# Nanobody substitutions against a Fusobacterium PfkB family carbohydrate kinase

The target is a PfkB family carbohydrate kinase from Fusobacterium sp.

Target sequence, possibly a single domain: EGIEVNGIEKDSSYETGRAYIYLKRDGESTISIFPGANNKLSPEDIEKNQNLFKNCSYCLISTEIPEPCIKKVIEIAKINNSKIILKPSSRKEVSNEILKEVEILVLNKTEFKLLSKNKKNIDEGGQYFLKNGVKNIIITSIKDGYTFINEEKIKKFSPINFPSLDITGSSDIFIATLASYLTKNFKLENSIEIAIYAAAFSTLHQGPSNGLMDRTSLEAYIEKVNPDLLKI

Starting nanobody, numbered sequentially like the target: DVQLQASGGGSVQAGGSLRLSCVASQNLTDFQSVGWYRQVPGSQRERVALILGEFTVYAGSVEGRFTISRDNAKNSIYLQMNNLKPEDSAVYYCRAASDNVYWGQGTQVTVSS

In silico complex, binder last:
Amino acid sequence: EGIEVNGIEKDSSYETGRAYIYLKRDGESTISIFPGANNKLSPEDIEKNQNLFKNCSYCLISTEIPEPCIKKVIEIAKINNSKIILKPSSRKEVSNEILKEVEILVLNKTEFKLLSKNKKNIDEGGQYFLKNGVKNIIITSIKDGYTFINEEKIKKFSPINFPSLDITGSSDIFIATLASYLTKNFKLENSIEIAIYAAAFSTLHQGPSNGLMDRTSLEAYIEKVNPDLLKI
Amino acid sequence: DVQLQASGGGSVQAGGSLRLSCVASQNLTDFQSVGWYRQVPGSQRERVALILGEFTVYAGSVEGRFTISRDNAKNSIYLQMNNLKPEDSAVYYCRAASDNVYWGQGTQVTVSS
């Protein structure tokens, strides 16, 4: 049970990895994949569930899963015209074969340096990923501000200075929020900024809980501070 | 509306050189990204060279042979193409981007063996 669907159920309670698929029942959707319990996820498991990729706009790979599984996901996603959002948490490397298929790569600063072959700075690391075919790179940093890089621009988002009590799960919240707004046809930069707010709010509480992050509450806050973000 | 006017294409024998120019209708400093792309019939446009902020990205097939540059005072983007090969034959398009993406009309480069 490492697969979730959008609007039905979210598997949020495991200390082990899991794969989940984020699907919208009446339209475009997203899929999130991460390792299942005991790291037993196999390409065959993914293939058996390939019908869940139908009408899926985005496939999120949000934890470390075996590279053969990533390749199988990419294969099925291409058949279904799904785009890959990859967060390669805890990976030491990602092959160029995989990087060239990534629509949005989401990394913290440590991962960015490591996976870019220890490039010295954001410019050289960005150059590395763009040359290898990655379309969009997002460097997460609640404290220092996120950085977005693609072939059109480099944009640094201002940090949101909330008192941080617990950063656990904030990157997962970022990615889930990002995918949700992209599926609703929001512009990429707006979706990133909205997701930054969501991730920042998640750090105000200890633990993953506490009612902070439903869409209505998030959008009410955004309407007060930057309503243009909510325009498609 | 931003207009990009590309020129400098033509026919050349393999091993030769060409310099492409692209003149923008507004200040190049308004764009974070400027570059050159190329397309052969039946294929998608591919990135040849790009200036993004302070760094450049070259396609592997042209690295070491092509040089992209910009002249902000003349609102111009250049592509110096040396040691040309027949596989470099294509329509070359300049591109400038910030919040919006703008394309030039293209200039044909033909390299004969």

Every structure and effect described here is a prediction, and none rests on a binding measurement.

## S33N

Q: What does S33N in the binder's CDR1 do?

A: Predicted binding is greatly reduced. S33 hydrogen-bonds to the backbone of target E151 and rests against target E152, whereas the asparagine design cannot be placed reliably. The site may be too tight for a larger side chain.

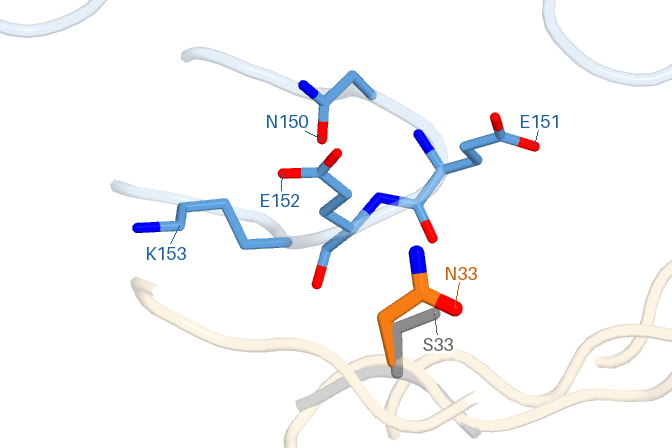
S33N laid onto the earlier pose near target E151 and E152, with the old side chain gray, the new one orange and target residues blue. Dashes in these pictures mark polar contacts in a single prediction; the text counts only contacts that most of the models share.

## R95K

Q: How does R95K in CDR3 fare?

A: It comes out ahead in the prediction and becomes the template. Both side chains form salt bridges with target E151 and E152, but lysine lies against E152 where arginine lay against E151. Its smaller charged group may fit this acidic loop more comfortably.

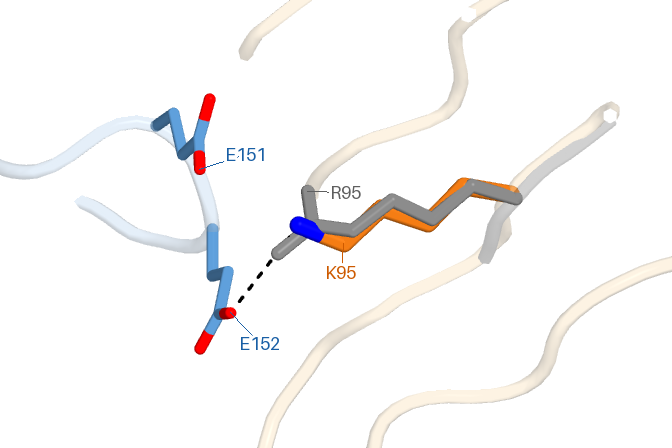
R95K with target E151 and E152.

## F55Q

Q: What follows from F55Q in CDR2?

A: It is predicted to be neutral, so the template stays. Glutamine keeps the ring's contacts with target D123 and Q127, gives up G126, L130 and I154, and reaches E124. A polar group on this polar helix face may offset the lost hydrophobic contact.

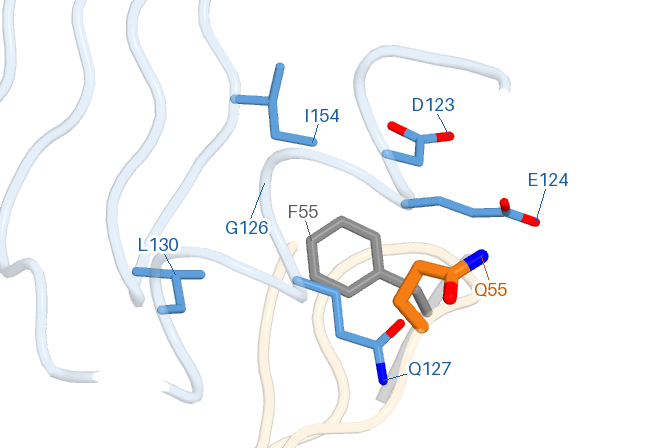
F55Q with target D123, E124, Q127, L130 and I154.

## L52V and V101T

Q: What happens with L52V in CDR2 and V101T in CDR3?

A: The design scores below the template. Valine retains leucine's contacts with target K153 and I154 and adds E151, while threonine turns a nonpolar contact with target E152 into a hydrogen bond. The contacts offer no clear explanation, and either substitution could be responsible.

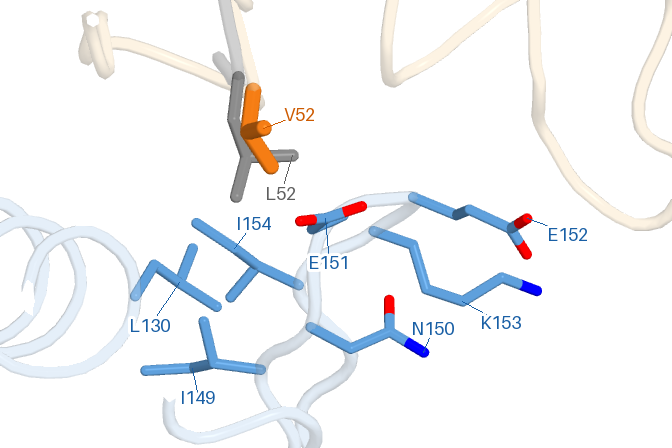
L52V with target E151, K153 and I154.

## Y58G and V101K

Q: How do Y58G in CDR2 and V101K compare with the template?

A: Predicted binding is unchanged, and neither is kept. Binder position 58 only grazes target K131, with or without its ring. K101 gains a salt bridge to target E152, but binder K95 loses its bridge to E151, so the changes may cancel.

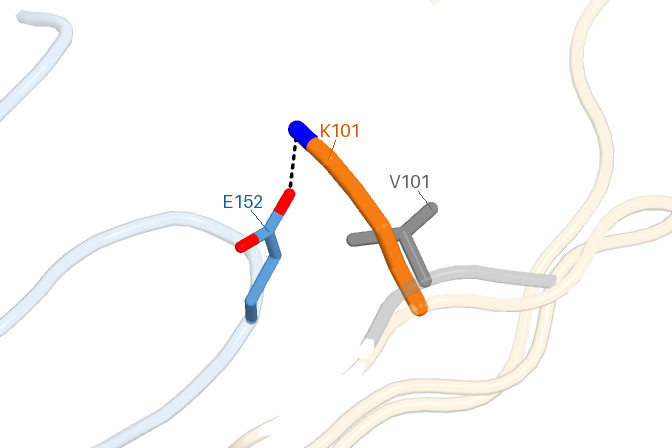
V101K with target E152.

## Y58W

Q: What is the effect of Y58W?

A: The design scores level with the template and is set aside. Like tyrosine, tryptophan hardly reaches target K131, suggesting a peripheral position. Elsewhere, the backbone of binder S98 gains a hydrogen bond to target K153, while binder K95 loses its bridge to E151.

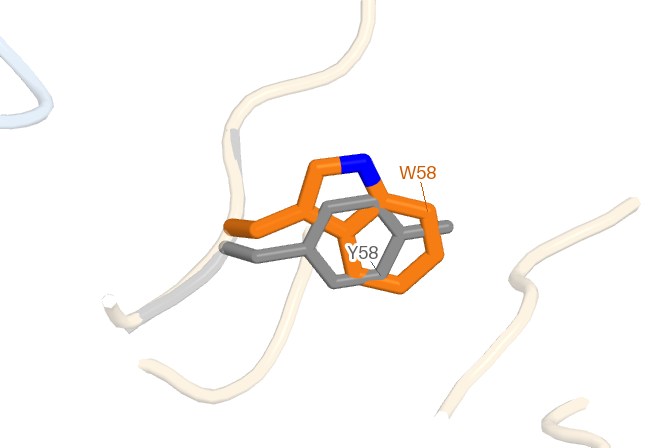
Y58W, with no target residue near enough to be drawn.

## S33T

Q: How does S33T in CDR1 turn out?

A: It is predicted to be strongly deleterious. Threonine keeps serine's contacts and adds a hydrogen bond to the backbone of target E152, and the binder S98 bond to target K153 appears too. These gains do not explain the loss, though crowding by the extra methyl would fit the asparagine result.

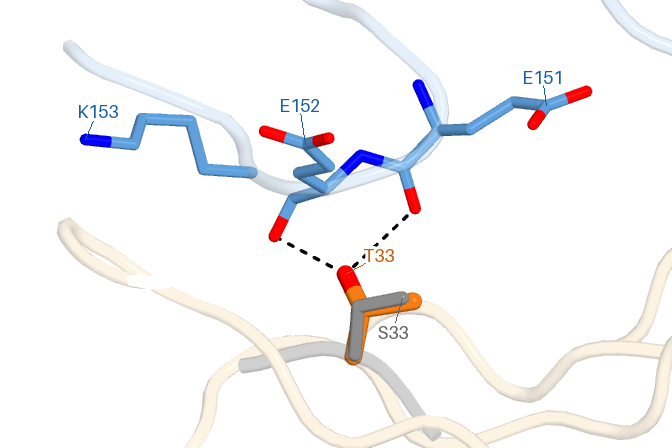
S33T with target E151, E152 and K153.

## D99Y

Q: What does D99Y in CDR3 bring?

A: The design is predicted to bind far worse. D99 forms a salt bridge with target K153, despite lying near the like-charged E189. With tyrosine, no dependable complex emerges, perhaps because the charge pair is gone or the ring is too bulky.

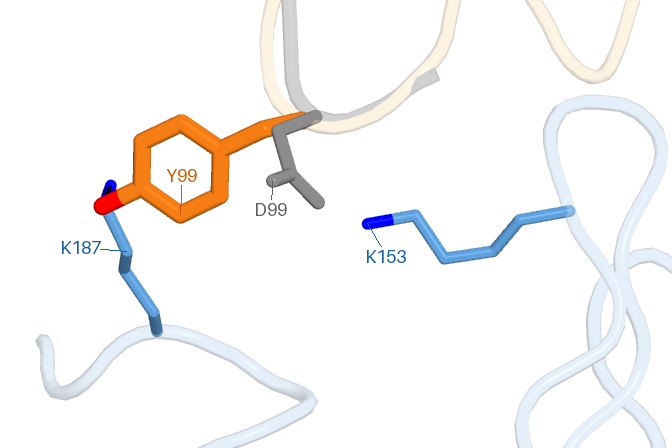
D99Y with target K153 and K187.

## F55Q and V57I

Q: What happens when F55Q is combined with V57I, also in CDR2?

A: Predicted binding is improved, and both join the template. Q55 again lies along target D123, E124 and Q127, and I57 touches Q127, L130 and K131 as valine did. Since F55Q alone is neutral, the gain points to V57I, by itself or in combination. The longer side chain may better cover L130, which position 55 has left.

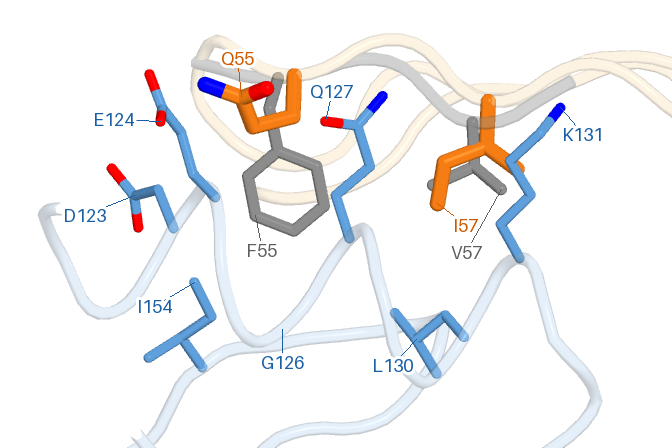
F55Q and V57I with target D123, E124, Q127, L130 and K131.

## G53R

Q: How does G53R in CDR2 fare?

A: It is predicted to be beneficial and is carried forward. Glycine has no consistent contact with the target, while arginine forms a salt bridge with target D123 and leans on I154. It seems to suit an unused spot where an acidic residue neighbors a hydrophobic one.

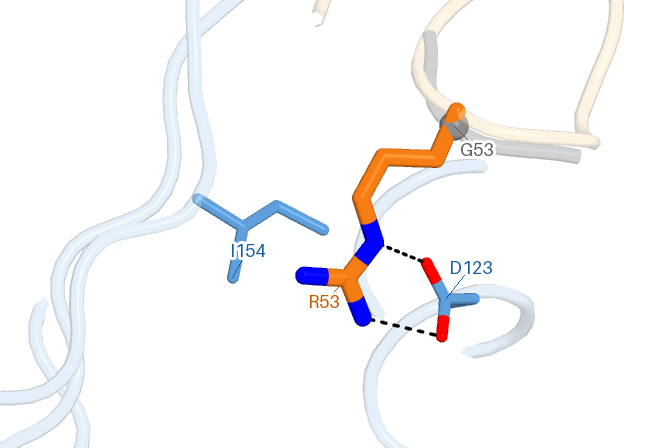
G53R with target D123 and I154.

## Q32E and K95R

Q: What follows from Q32E in CDR1 together with K95R?

A: The design comes out far behind in the prediction. Like glutamine, E32 rests against target K153 and hydrogen-bonds to the backbone of I154. R95 keeps the salt bridges but shifts back against target E151. Undoing R95K probably costs something, and a new negative charge near an acidic loop may too, but their shares cannot be separated.

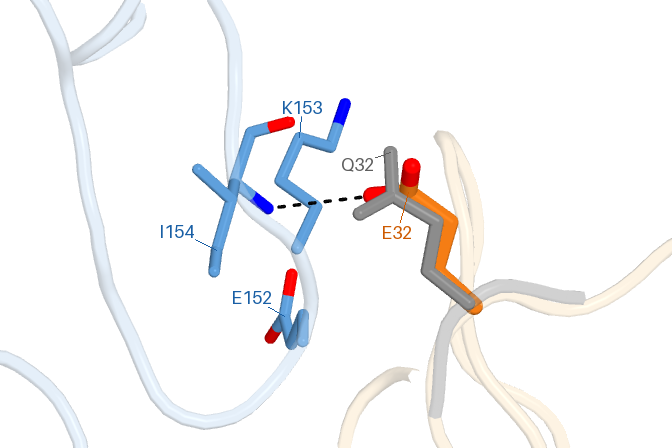
Q32E with target E152, K153 and I154.

## S33A and D99W

Q: What do S33A and D99W do together?

A: Predicted binding is sharply reduced. Alanine still touches target E152 but has no hydroxyl to bond with the E151 backbone. Tryptophan gives up the salt bridge to target K153 and only brushes that residue. Either loss could account for the outcome.

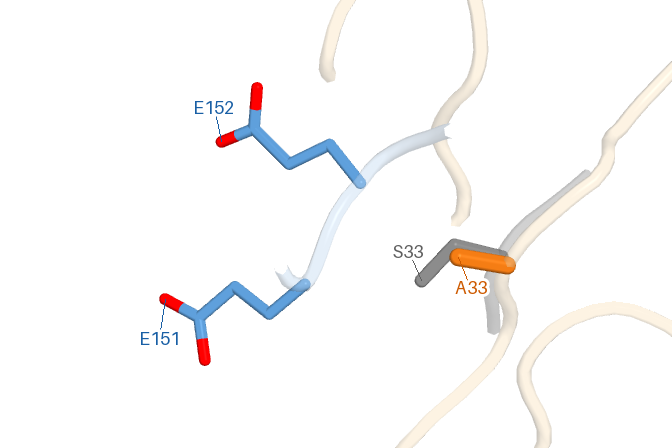
S33A with target E151 and E152.

## L52N

Q: How does L52N in CDR2 turn out?

A: It scores far below the template. Leucine sits against target K153 and I154, and with asparagine the binder's placement becomes uncertain. A polar amide is probably a poor partner for isoleucine and the hydrocarbon stem of lysine.

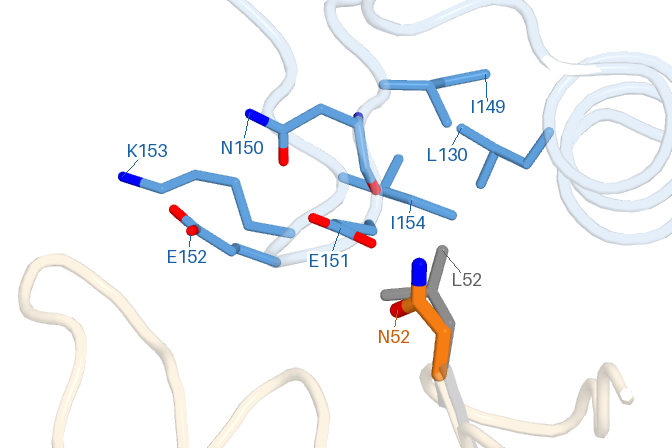
L52N laid onto the earlier pose near target L130, K153 and I154.

## L52F

Q: What is the effect of L52F?

A: The design is predicted to bind much worse. The ring keeps target K153 and I154 and extends to L130, I149 and N150, while binder Q55 loses touch with target E124. Wider contact may here reflect crowding, suggesting that shape matters as well as hydrophobicity.

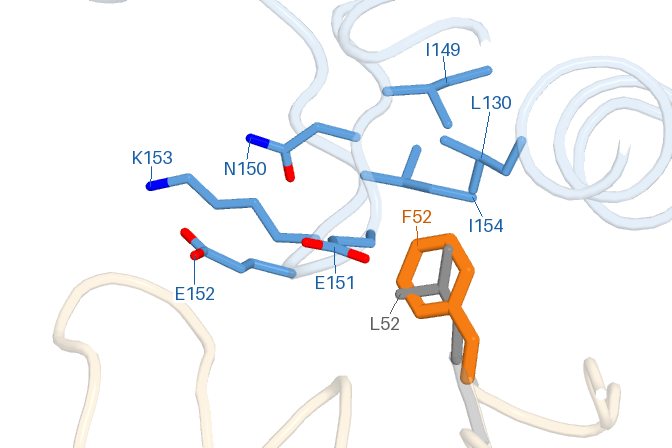
L52F with target L130, I149, N150, K153 and I154.

## V101M

Q: What does V101M in CDR3 do?

A: It is predicted to be neutral and is not adopted. Methionine lies against target E152 just as valine does, so its extra length apparently finds nothing more to engage.

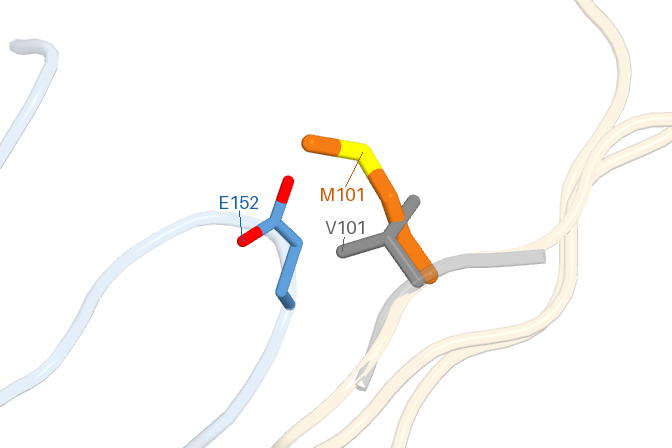
V101M with target E152.

## Q32R

Q: How does Q32R in CDR1 compare with the template?

A: It falls far behind in the prediction. Arginine forms a salt bridge with target D123, bonds to the backbone of N150 and E151 instead of I154, and touches E152, K153 and I154.

The surrounding interface shifts as well. Binder L52 gains contact with target Q127 and L130, and binder R53 with Q127. However, binder S33 and Y37 no longer rest against target E152 and E151, respectively, and binder R47 loses its hydrogen bond to the L130 backbone. The long side chain seems to win its contacts by disturbing established ones.

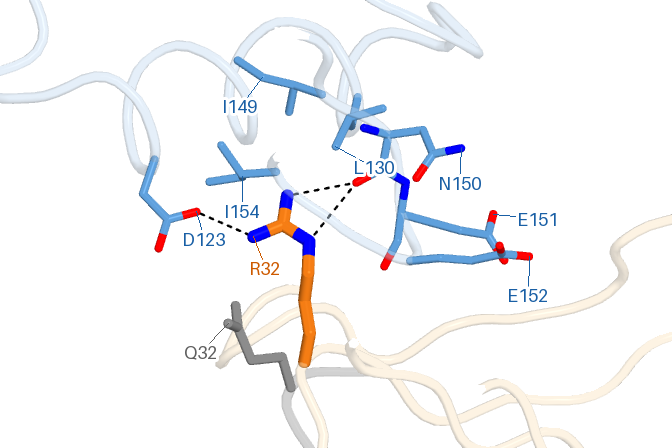
Q32R, with the old binder laid onto the new pose, near target D123, N150, E151 and I154.

## L52R

Q: What happens with L52R?

A: It is predicted to be highly deleterious. Leucine's fit against target K153 and I154 gives way to a complex that cannot be modelled with confidence. Arginine is probably too long and too charged for a site that, across these designs, appears to select for leucine's shape and nonpolar character.

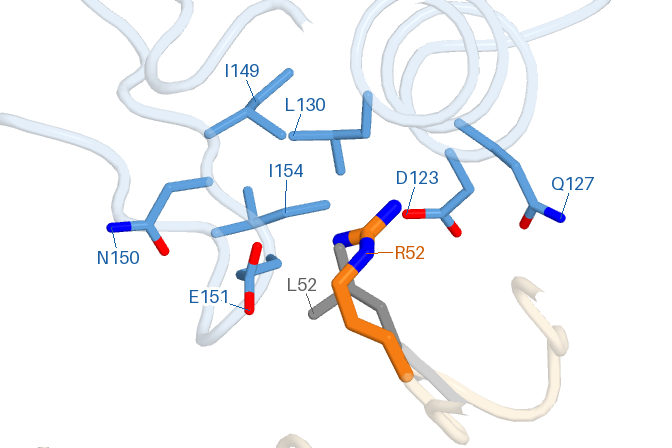
L52R with target D123, L130, E151 and I154.

## The final design

The best design carries G53R, F55Q, V57I and R95K. It is predicted to bind far better than the starting nanobody, with a confidently modelled interface.

Final sequence: DVQLQASGGGSVQAGGSLRLSCVASQNLTDFQSVGWYRQVPGSQRERVALILREQTIYAGSVEGRFTISRDNAKNSIYLQMNNLKPEDSAVYYCKAASDNVYWGQGTQVTVSS

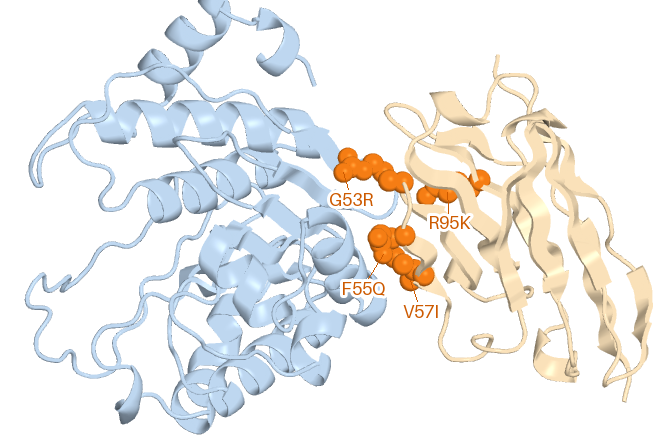
The final complex, with the target pale blue, the binder pale orange and the side chains that differ from the start as orange spheres.

## What this target wants from a binder

At the target's acidic E151–E152 loop, the predictions favor lysine over arginine at binder position 95, and a small serine at 33 to bond with the backbone. Binder Y37, R47 and L50 also engage E151, though these designs leave them untested.

Along target K153 and I154, the predictions favor keeping glutamine at 32, leucine at 52 and aspartate at 99. On the target helix, they favor arginine at 53 to pair with D123, and isoleucine at 57, alongside glutamine at 55, to cover Q127, L130 and K131. Binder position 58 appears tolerant, and 101 accepts methionine as readily as valine.

The substitutions to avoid are larger side chains at 33, polar or bulky ones at 52, arginine at 32 and aromatics at 99. Added contacts alone are a poor guide, since S33T, L52F and Q32R all gain some and are all predicted to bind far worse.